Changing an antibody interface against a Sphingobacterium ferric uptake regulator family protein

Target sequence: MRYNKTQQAILSVLEARAQPIYADDIFMQLNTVTKCHSYAAIYRNIQVLCEEGIIIAEKSTTARRKTLQIVHQK

Starting antibody Fv: VH: EVQLVESGAEVKKPGASVKVSCKASGYQFGFGAMHWVRQAPGQRLEWMGWIQIYDGKTKYSQKFQDRVTITRDTSASTAYMELSSLRSEDTAIYYCARDEGDYDFTTMVIENLVADYWGQGTLVTVSS VL: QSALTQPASVSGSPGQSITISCTGTSSNIGGGNDVSWFQQHPGKAPKLMLYDNSKRPSGVSSRFSGSKSGNTASLTISGLQAEDEADYYCSSSASSNKLVFGGGTKLTVL

Folding the sequences together gives this model.
Amino acid sequence: MRYNKTQQAILSVLEARAQPIYADDIFMQLNTVTKCHSYAAIYRNIQVLCEEGIIIAEKSTTARRKTLQIVHQK
Amino acid sequence: EVQLVESGAEVKKPGASVKVSCKASGYQFGFGAMHWVRQAPGQRLEWMGWIQIYDGKTKYSQKFQDRVTITRDTSASTAYMELSSLRSEDTAIYYCARDEGDYDFTTMVIENLVADYWGQGTLVTVSS
Amino acid sequence: QSALTQPASVSGSPGQSITISCTGTSSNIGGGNDVSWFQQHPGKAPKLMLYDNSKRPSGVSSRFSGSKSGNTASLTISGLQAEDEADYYCSSSASSNKLVFGGGTKLTVL
């Protein structure tokens, strides 16, 4: 595994979603089960996953925050 | 509903400091940013700085950077602005204003800044 | 640091349309940054009327519209009403992720 536990948790949330979602959606979903993920930890690991090209952040048409989704390459 | 409630009016002498609080409710405080904007009587709006709530990073107007400190307490859903070395020209209404926090996830800095909800304002009077 | 430039005042009669301009530089509006518009009645906090150049928050009348071209943004108020008499400010992101405001425009409804 190249991903730490927080990164794996973020990716699991994104894999389960049919549509791109916001960082606050990821935070809320992860902290519903266990309250062990800080805002800073979530945001920092999103940054790492974006920098490595594993997920992508794109401008939303309905909100002022960016959406996140896994980059699917064939 | 989003609400920002600021602390009460202050009267200060030149050379003192003032710290204004802004308590937020009706949204997830940790996902946004907070601007501080002041308006002297009859004057235009003047941006002082912002704070990103999740990590506490700040950006200040060059005019205020040597005298302003913006902080937050995430557990209290409250942002603070402290202005030091007060002068009579600092007499103004001080507003907090929310930003939803449009992060650039490469730099981890907010962009496309919009102050969408405002506090009621805090009058700070600096008199000799 | 560049302030956004607005006319000091504009006026119009009830039922007419007026337009308020907001001109920036390459460090803000001209750099591709979007514009927000605020209405401020005396003694009140500013209220967001438009964001992203032309989008209205919930509860803002469709009489308020906006556009941007090059360095200049415009706020248009159609069907002018007495309650539209207020100060109007534009804002934009500027270089180094800072926020700038225009100098404000006093709208008088005659």

The site combines a helical face of the target, including D24, Y39, Y43, I46 and Q47, with strand residues A57 and L68 and a basic stretch, R64, R65 and K66. Numbering is sequential along each chain. All structures and binding effects here are computed, not measured. Each mutant is built on and compared with the working design, the best so far.

With heavy-chain F31->K + D102->Y, computed binding goes down sharply. In the starting design, F31 lies against target D24, F27, Y39 and Y43, while D102 forms a salt bridge with target K66. The mutant has no reliable pose, and the two changes cannot be separated.

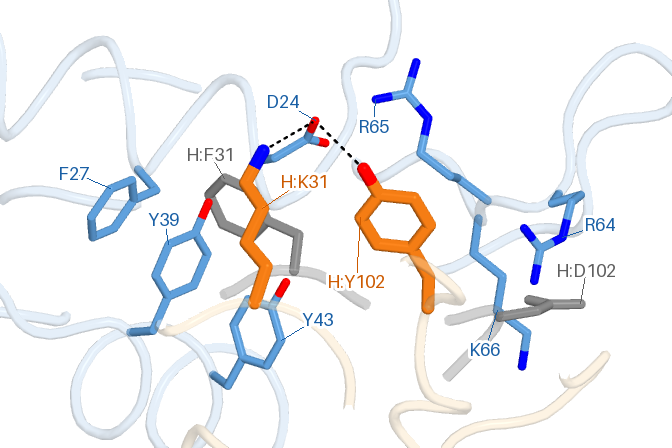
Heavy-chain F31->K + D102->Y near target Y39, Y43 and K66, with old side chains gray, new ones orange and target residues blue. In every panel, a dashed line is a polar contact in that particular model; only those that persist from model to model count as bonds in the text.

Heavy-chain F31->P + G101->N + D102->N + light-chain Y51->R is predicted to be deleterious. N101 gains a hydrogen bond to target D24, but proline covers less than phenylalanine did, and N102 only hydrogen-bonds to target K66. R51 also brings positive charge beside target R64, which plausibly adds repulsion.

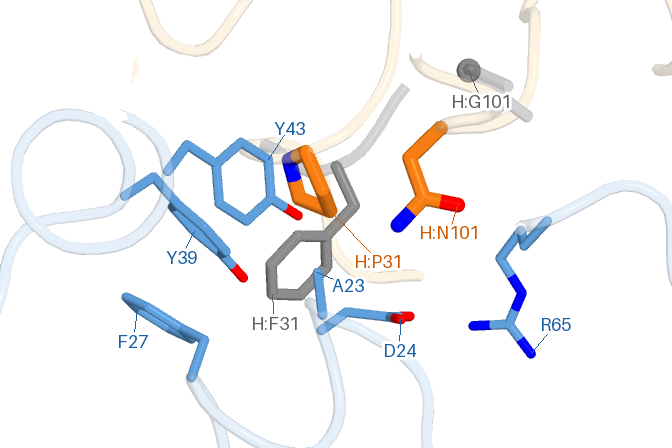
Heavy-chain F31->P + G101->N near target D24, Y39, Y43 and R65.

Heavy-chain D102->Y + Y103->F + D104->E + light-chain Y51->D comes out neutral in the calculation. Y102 spreads over target K59, R64 and R65, and E104 pairs with target K66. These gains may offset losses: heavy-chain 102, 103 and 111 give up their bonds to K66, and D51 scarcely reaches R64.

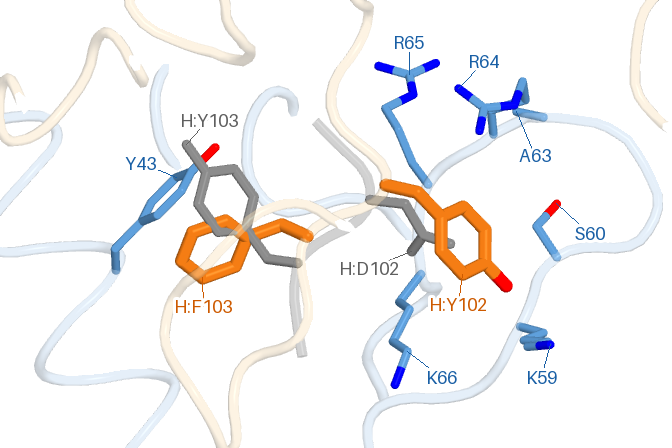
Heavy-chain D102->Y + Y103->F near target Y43, K59 and R64 to K66.

The modelled interaction gets weaker with light-chain Y51->F. This framework ring still rests on target R64, but heavy-chain D102 shifts and loses its salt bridge to target K66. The tyrosine hydroxyl may help organize the neighborhood, though the contacts do not show how.

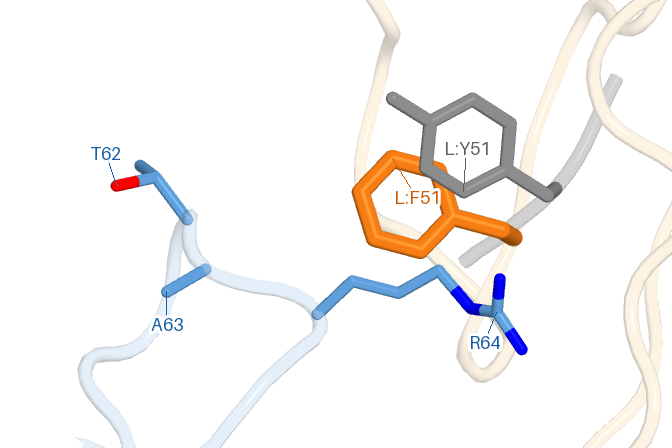
Light-chain Y51->F beside target R64.

Heavy-chain M108->Q is disfavored by the calculation. Methionine, in CDR-H3, lies across target Y43 and Q47, whereas glutamine retains only Q47. A flexible, nonpolar side chain probably suits the aromatic surface better than an amide does.

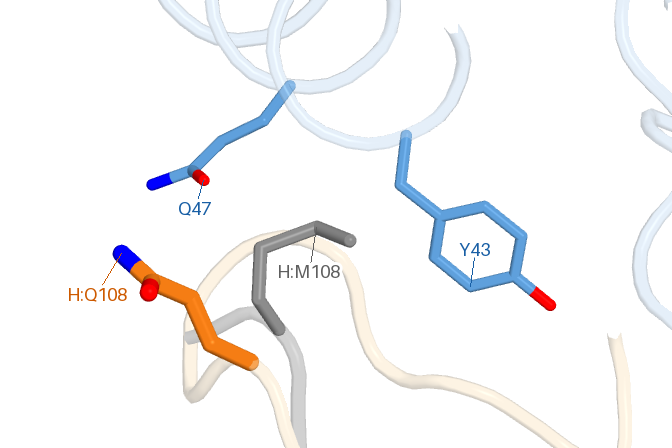
Heavy-chain M108->Q beside target Y43 and Q47.

Heavy-chain Y54->D + G101->K is much less likely to bind, by the model, and yields no dependable pose. Y54, in CDR-H2, covers target Y39, A40 and Y43, a surface poorly suited to a small charged group. The lysine could also be at fault, since it would sit near target R65.

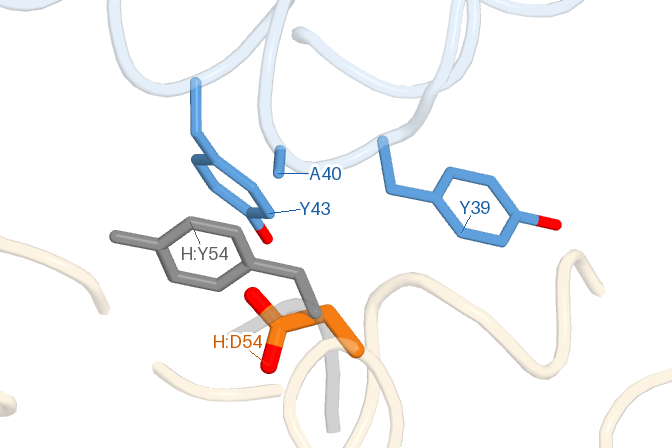
Heavy-chain Y54->D by target Y39, A40 and Y43.

For heavy-chain Y103->L, computed binding goes up. Leucine keeps both the packing against target Y43 and the backbone hydrogen bond to target K66, so this CDR-H3 position needs no ring. A smaller aliphatic group may fit more comfortably, but no new contact explains the gain. This mutant becomes the working design.

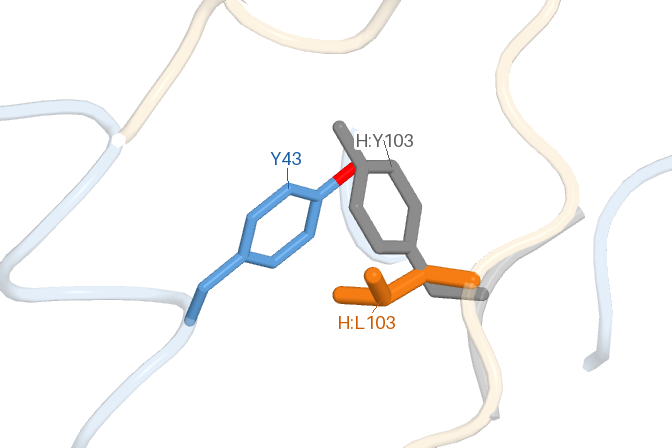
Heavy-chain Y103->L beside target Y43.

Heavy-chain F105->Q is predicted to be strongly deleterious. The phenylalanine sits against target Y43, I46 and L68, where helix meets strand, and with glutamine the complex cannot be placed reliably. This single change suggests that covering the hydrophobic patch is central to the interface.

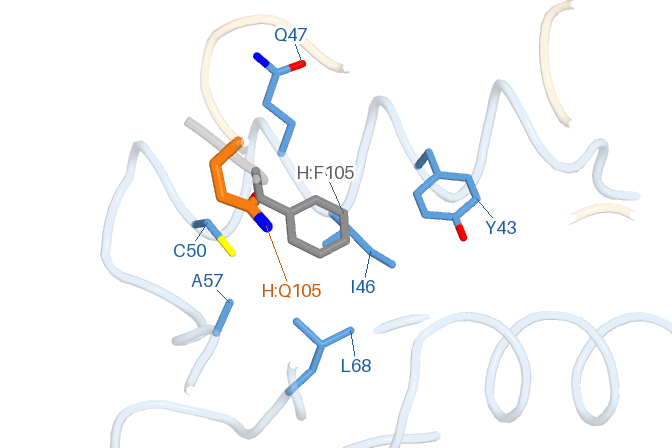
Heavy-chain F105->Q by target Y43, I46 and L68.

The calculation disfavors heavy-chain A33->L + L103->I + N112->S + light-chain S93->D. I103 preserves leucine's contacts, and S112 keeps the backbone hydrogen bond to target R64 while adding another. Positions 33 and 93 stay clear of the target. Heavy-chain D102 slips off R64, but the contacts offer no clear explanation.

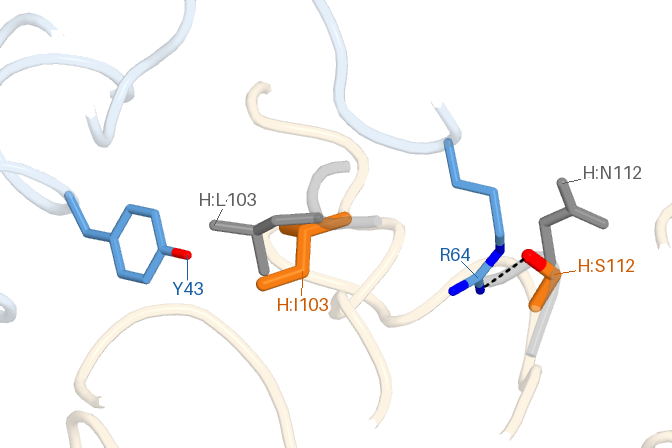
Heavy-chain L103->I + N112->S near target Y43 and R64.

With heavy-chain F29->R + L103->I + F105->Y + light-chain N28->D, the modelled interaction gets stronger. F29, in CDR-H1, only grazed target Y39; arginine forms a salt bridge with target D24, despite the nearby positive charge of target R65. Y105 stays on target Y43 and I46 and trades L68 for A57 and K66. I103 behaves like leucine, and D28 makes no lasting contact. The salt bridge and the tyrosine are both plausible contributors, and all four changes enter the working design.

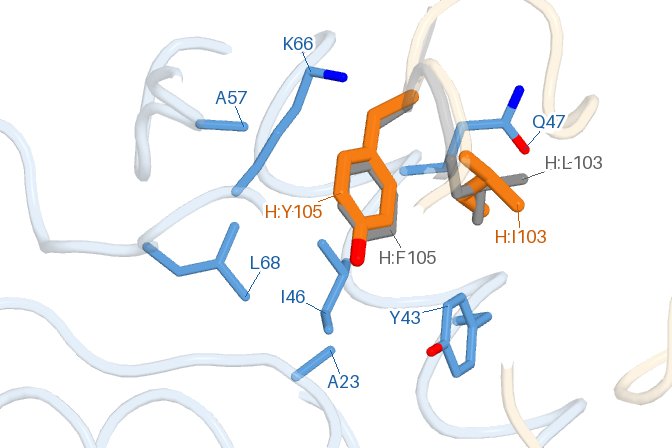
Heavy-chain F105->Y + L103->I near target Y43, I46, A57 and K66.

Computed binding goes down steeply for heavy-chain R29->F + Y105->F + V109->A + N112->S. The reversions lose the salt bridge to target D24 and the reach of position 105 to target A57 and K66. Position 109 remains off the interface, but S112 no longer bonds to target R64. Heavy-chain I103 and D116 also release target K66 and R64, respectively, suggesting a broad loosening of CDR-H3.

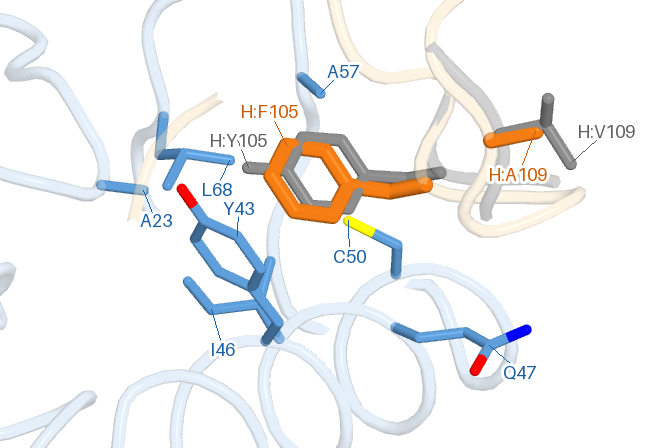
Heavy-chain Y105->F + V109->A with target Y43, I46, A57 and L68.

Heavy-chain R29->F + Y54->F is less likely to bind, by the model. F54 keeps tyrosine's packing on target Y39, A40 and Y43, whereas F29 cannot pair with target D24. The lost salt bridge is the more visible cause, although the missing hydroxyl could also matter.

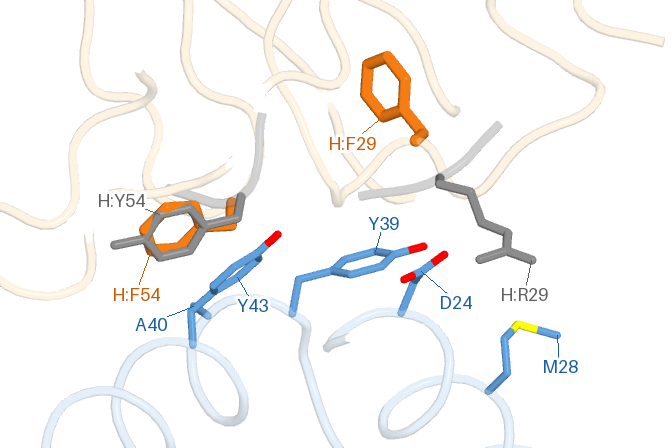
Heavy-chain Y54->F + R29->F near target D24, Y39, A40 and Y43.

Heavy-chain R29->A + F31->L + E111->Y + V114->F is heavily disfavored by the calculation, and no trustworthy pose emerges. It removes the charges with which R29 engages target D24 and E111 engages target K66. It also replaces the ring at 31, by now against target D24 and R65, and enlarges the valine beside target R64. Any of these could contribute.

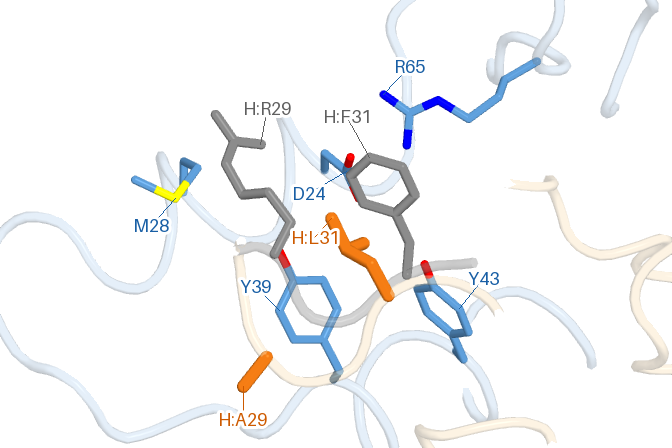
Heavy-chain F31->L + R29->A near target D24, Y39 and R65.

The modelled interaction gets far weaker with heavy-chain Y27->R + D99->N + E111->L + L113->F. Y27 and L113 are peripheral, but D99 and E111 form salt bridges with target R64 and K66. Neutralizing both acids opposite this basic stretch is a likely cost, though there is no firm pose to inspect.

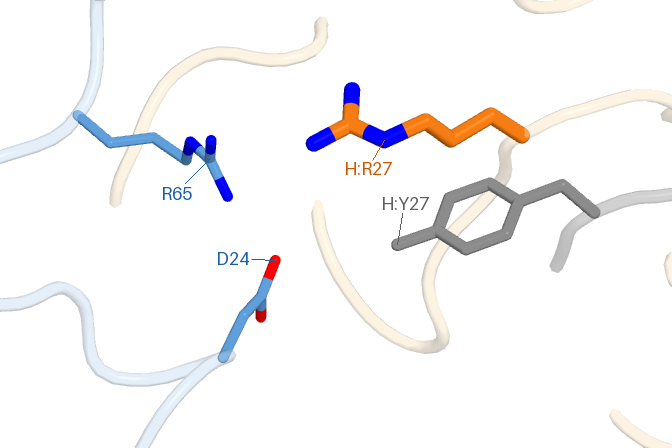
Heavy-chain Y27->R near target D24 and R65.

Heavy-chain Y54->F + D102->K + V114->W + D116->Q is predicted to be severely deleterious, leaving the pose uncertain. D102 hydrogen-bonds to the backbone of target R64 and K66, and D116 pairs with R64. Reversing one charge and removing the other should suit this region poorly, and tryptophan may crowd R64 where valine fitted.

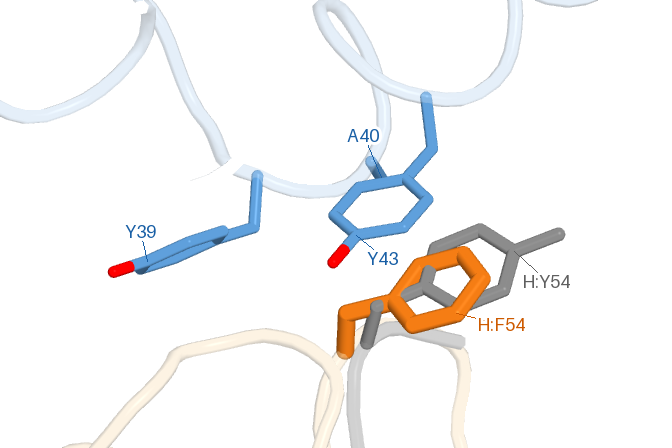
Heavy-chain Y54->F, laid onto the earlier design's pose, by target Y39, A40 and Y43.

For heavy-chain R29->K + Y54->F + D55->K + M108->K, computed binding goes down a long way, and the model settles on no pose. K108 puts a charge where methionine covers target Y43 and Q47. K55, at a position without stable target contact, adds positive charge toward an already basic site, and K29 may not reproduce arginine's pairing with target D24. These effects cannot be disentangled.

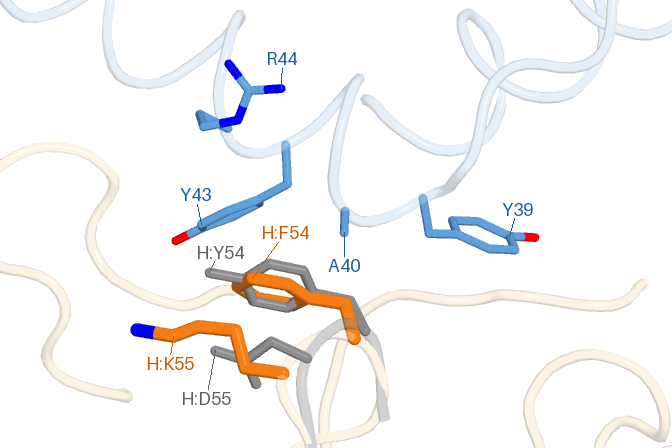
Heavy-chain Y54->F + D55->K near target Y39, Y43 and R44.

Heavy-chain F31->R + light-chain N33->Y is favored by the calculation. R31 keeps phenylalanine's packing on target D24 and R65, reaches target Y39, and joins R29 in salt-bridging D24. Heavy-chain D102 and Y105 gain hydrogen bonds to target Y43 and Q47, respectively. Y33 does not engage the target, so the arginine is the likelier contributor despite its proximity to R65, though it is never tested alone. Both changes are kept.

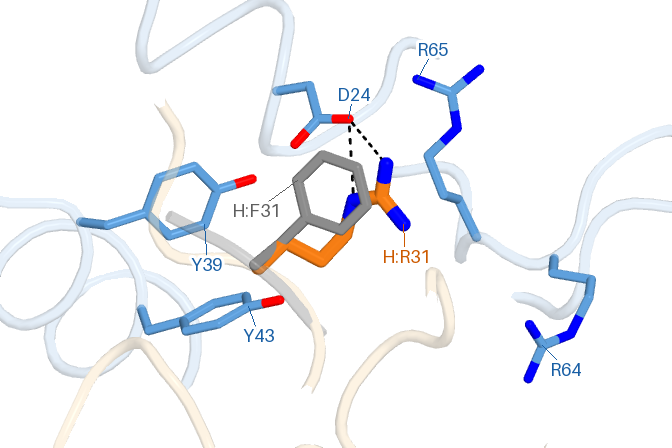
Heavy-chain F31->R near target D24, Y39 and R65.

This last mutant is the best overall, with a confidently modelled interface and much stronger predicted binding than the start. It carries heavy-chain F29->R + F31->R + Y103->I + F105->Y + light-chain N28->D + N33->Y.

Final antibody Fv: VH: EVQLVESGAEVKKPGASVKVSCKASGYQRGRGAMHWVRQAPGQRLEWMGWIQIYDGKTKYSQKFQDRVTITRDTSASTAYMELSSLRSEDTAIYYCARDEGDIDYTTMVIENLVADYWGQGTLVTVSS VL: QSALTQPASVSGSPGQSITISCTGTSSDIGGGYDVSWFQQHPGKAPKLMLYDNSKRPSGVSSRFSGSKSGNTASLTISGLQAEDEADYYCSSSASSNKLVFGGGTKLTVL

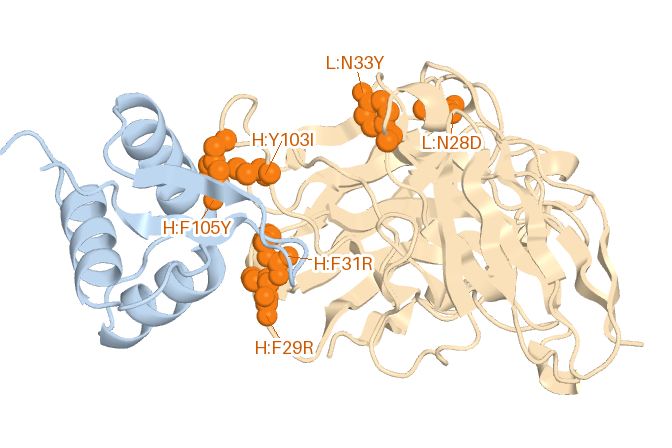
The final complex, with the target pale blue, the antibody pale orange and side chains that differ from the start as orange spheres.

The predictions favor nonpolar cover for the target surface around Y43 and I46: aromatic rings at heavy-chain 54 and 105, leucine or isoleucine at 103, and methionine at 108. Glutamine at either 105 or 108 is disfavored even on its own.

Around that core, the calculation prefers charges matched locally. Arginines at heavy-chain 29 and 31 face target D24, while acids at heavy-chain 99, 102, 111 and 116 face the stretch from R64 to K66. Heavy-chain N112 and V114 and light-chain Y51 complete the setting for target R64, and Y51 is best left with its hydroxyl. The changes to avoid are added positive charge opposite R64 and K66, removal of several acids without compensation, and polar replacements in the core. The advice on charge is less certain, because it rests on mutants with several changes at once.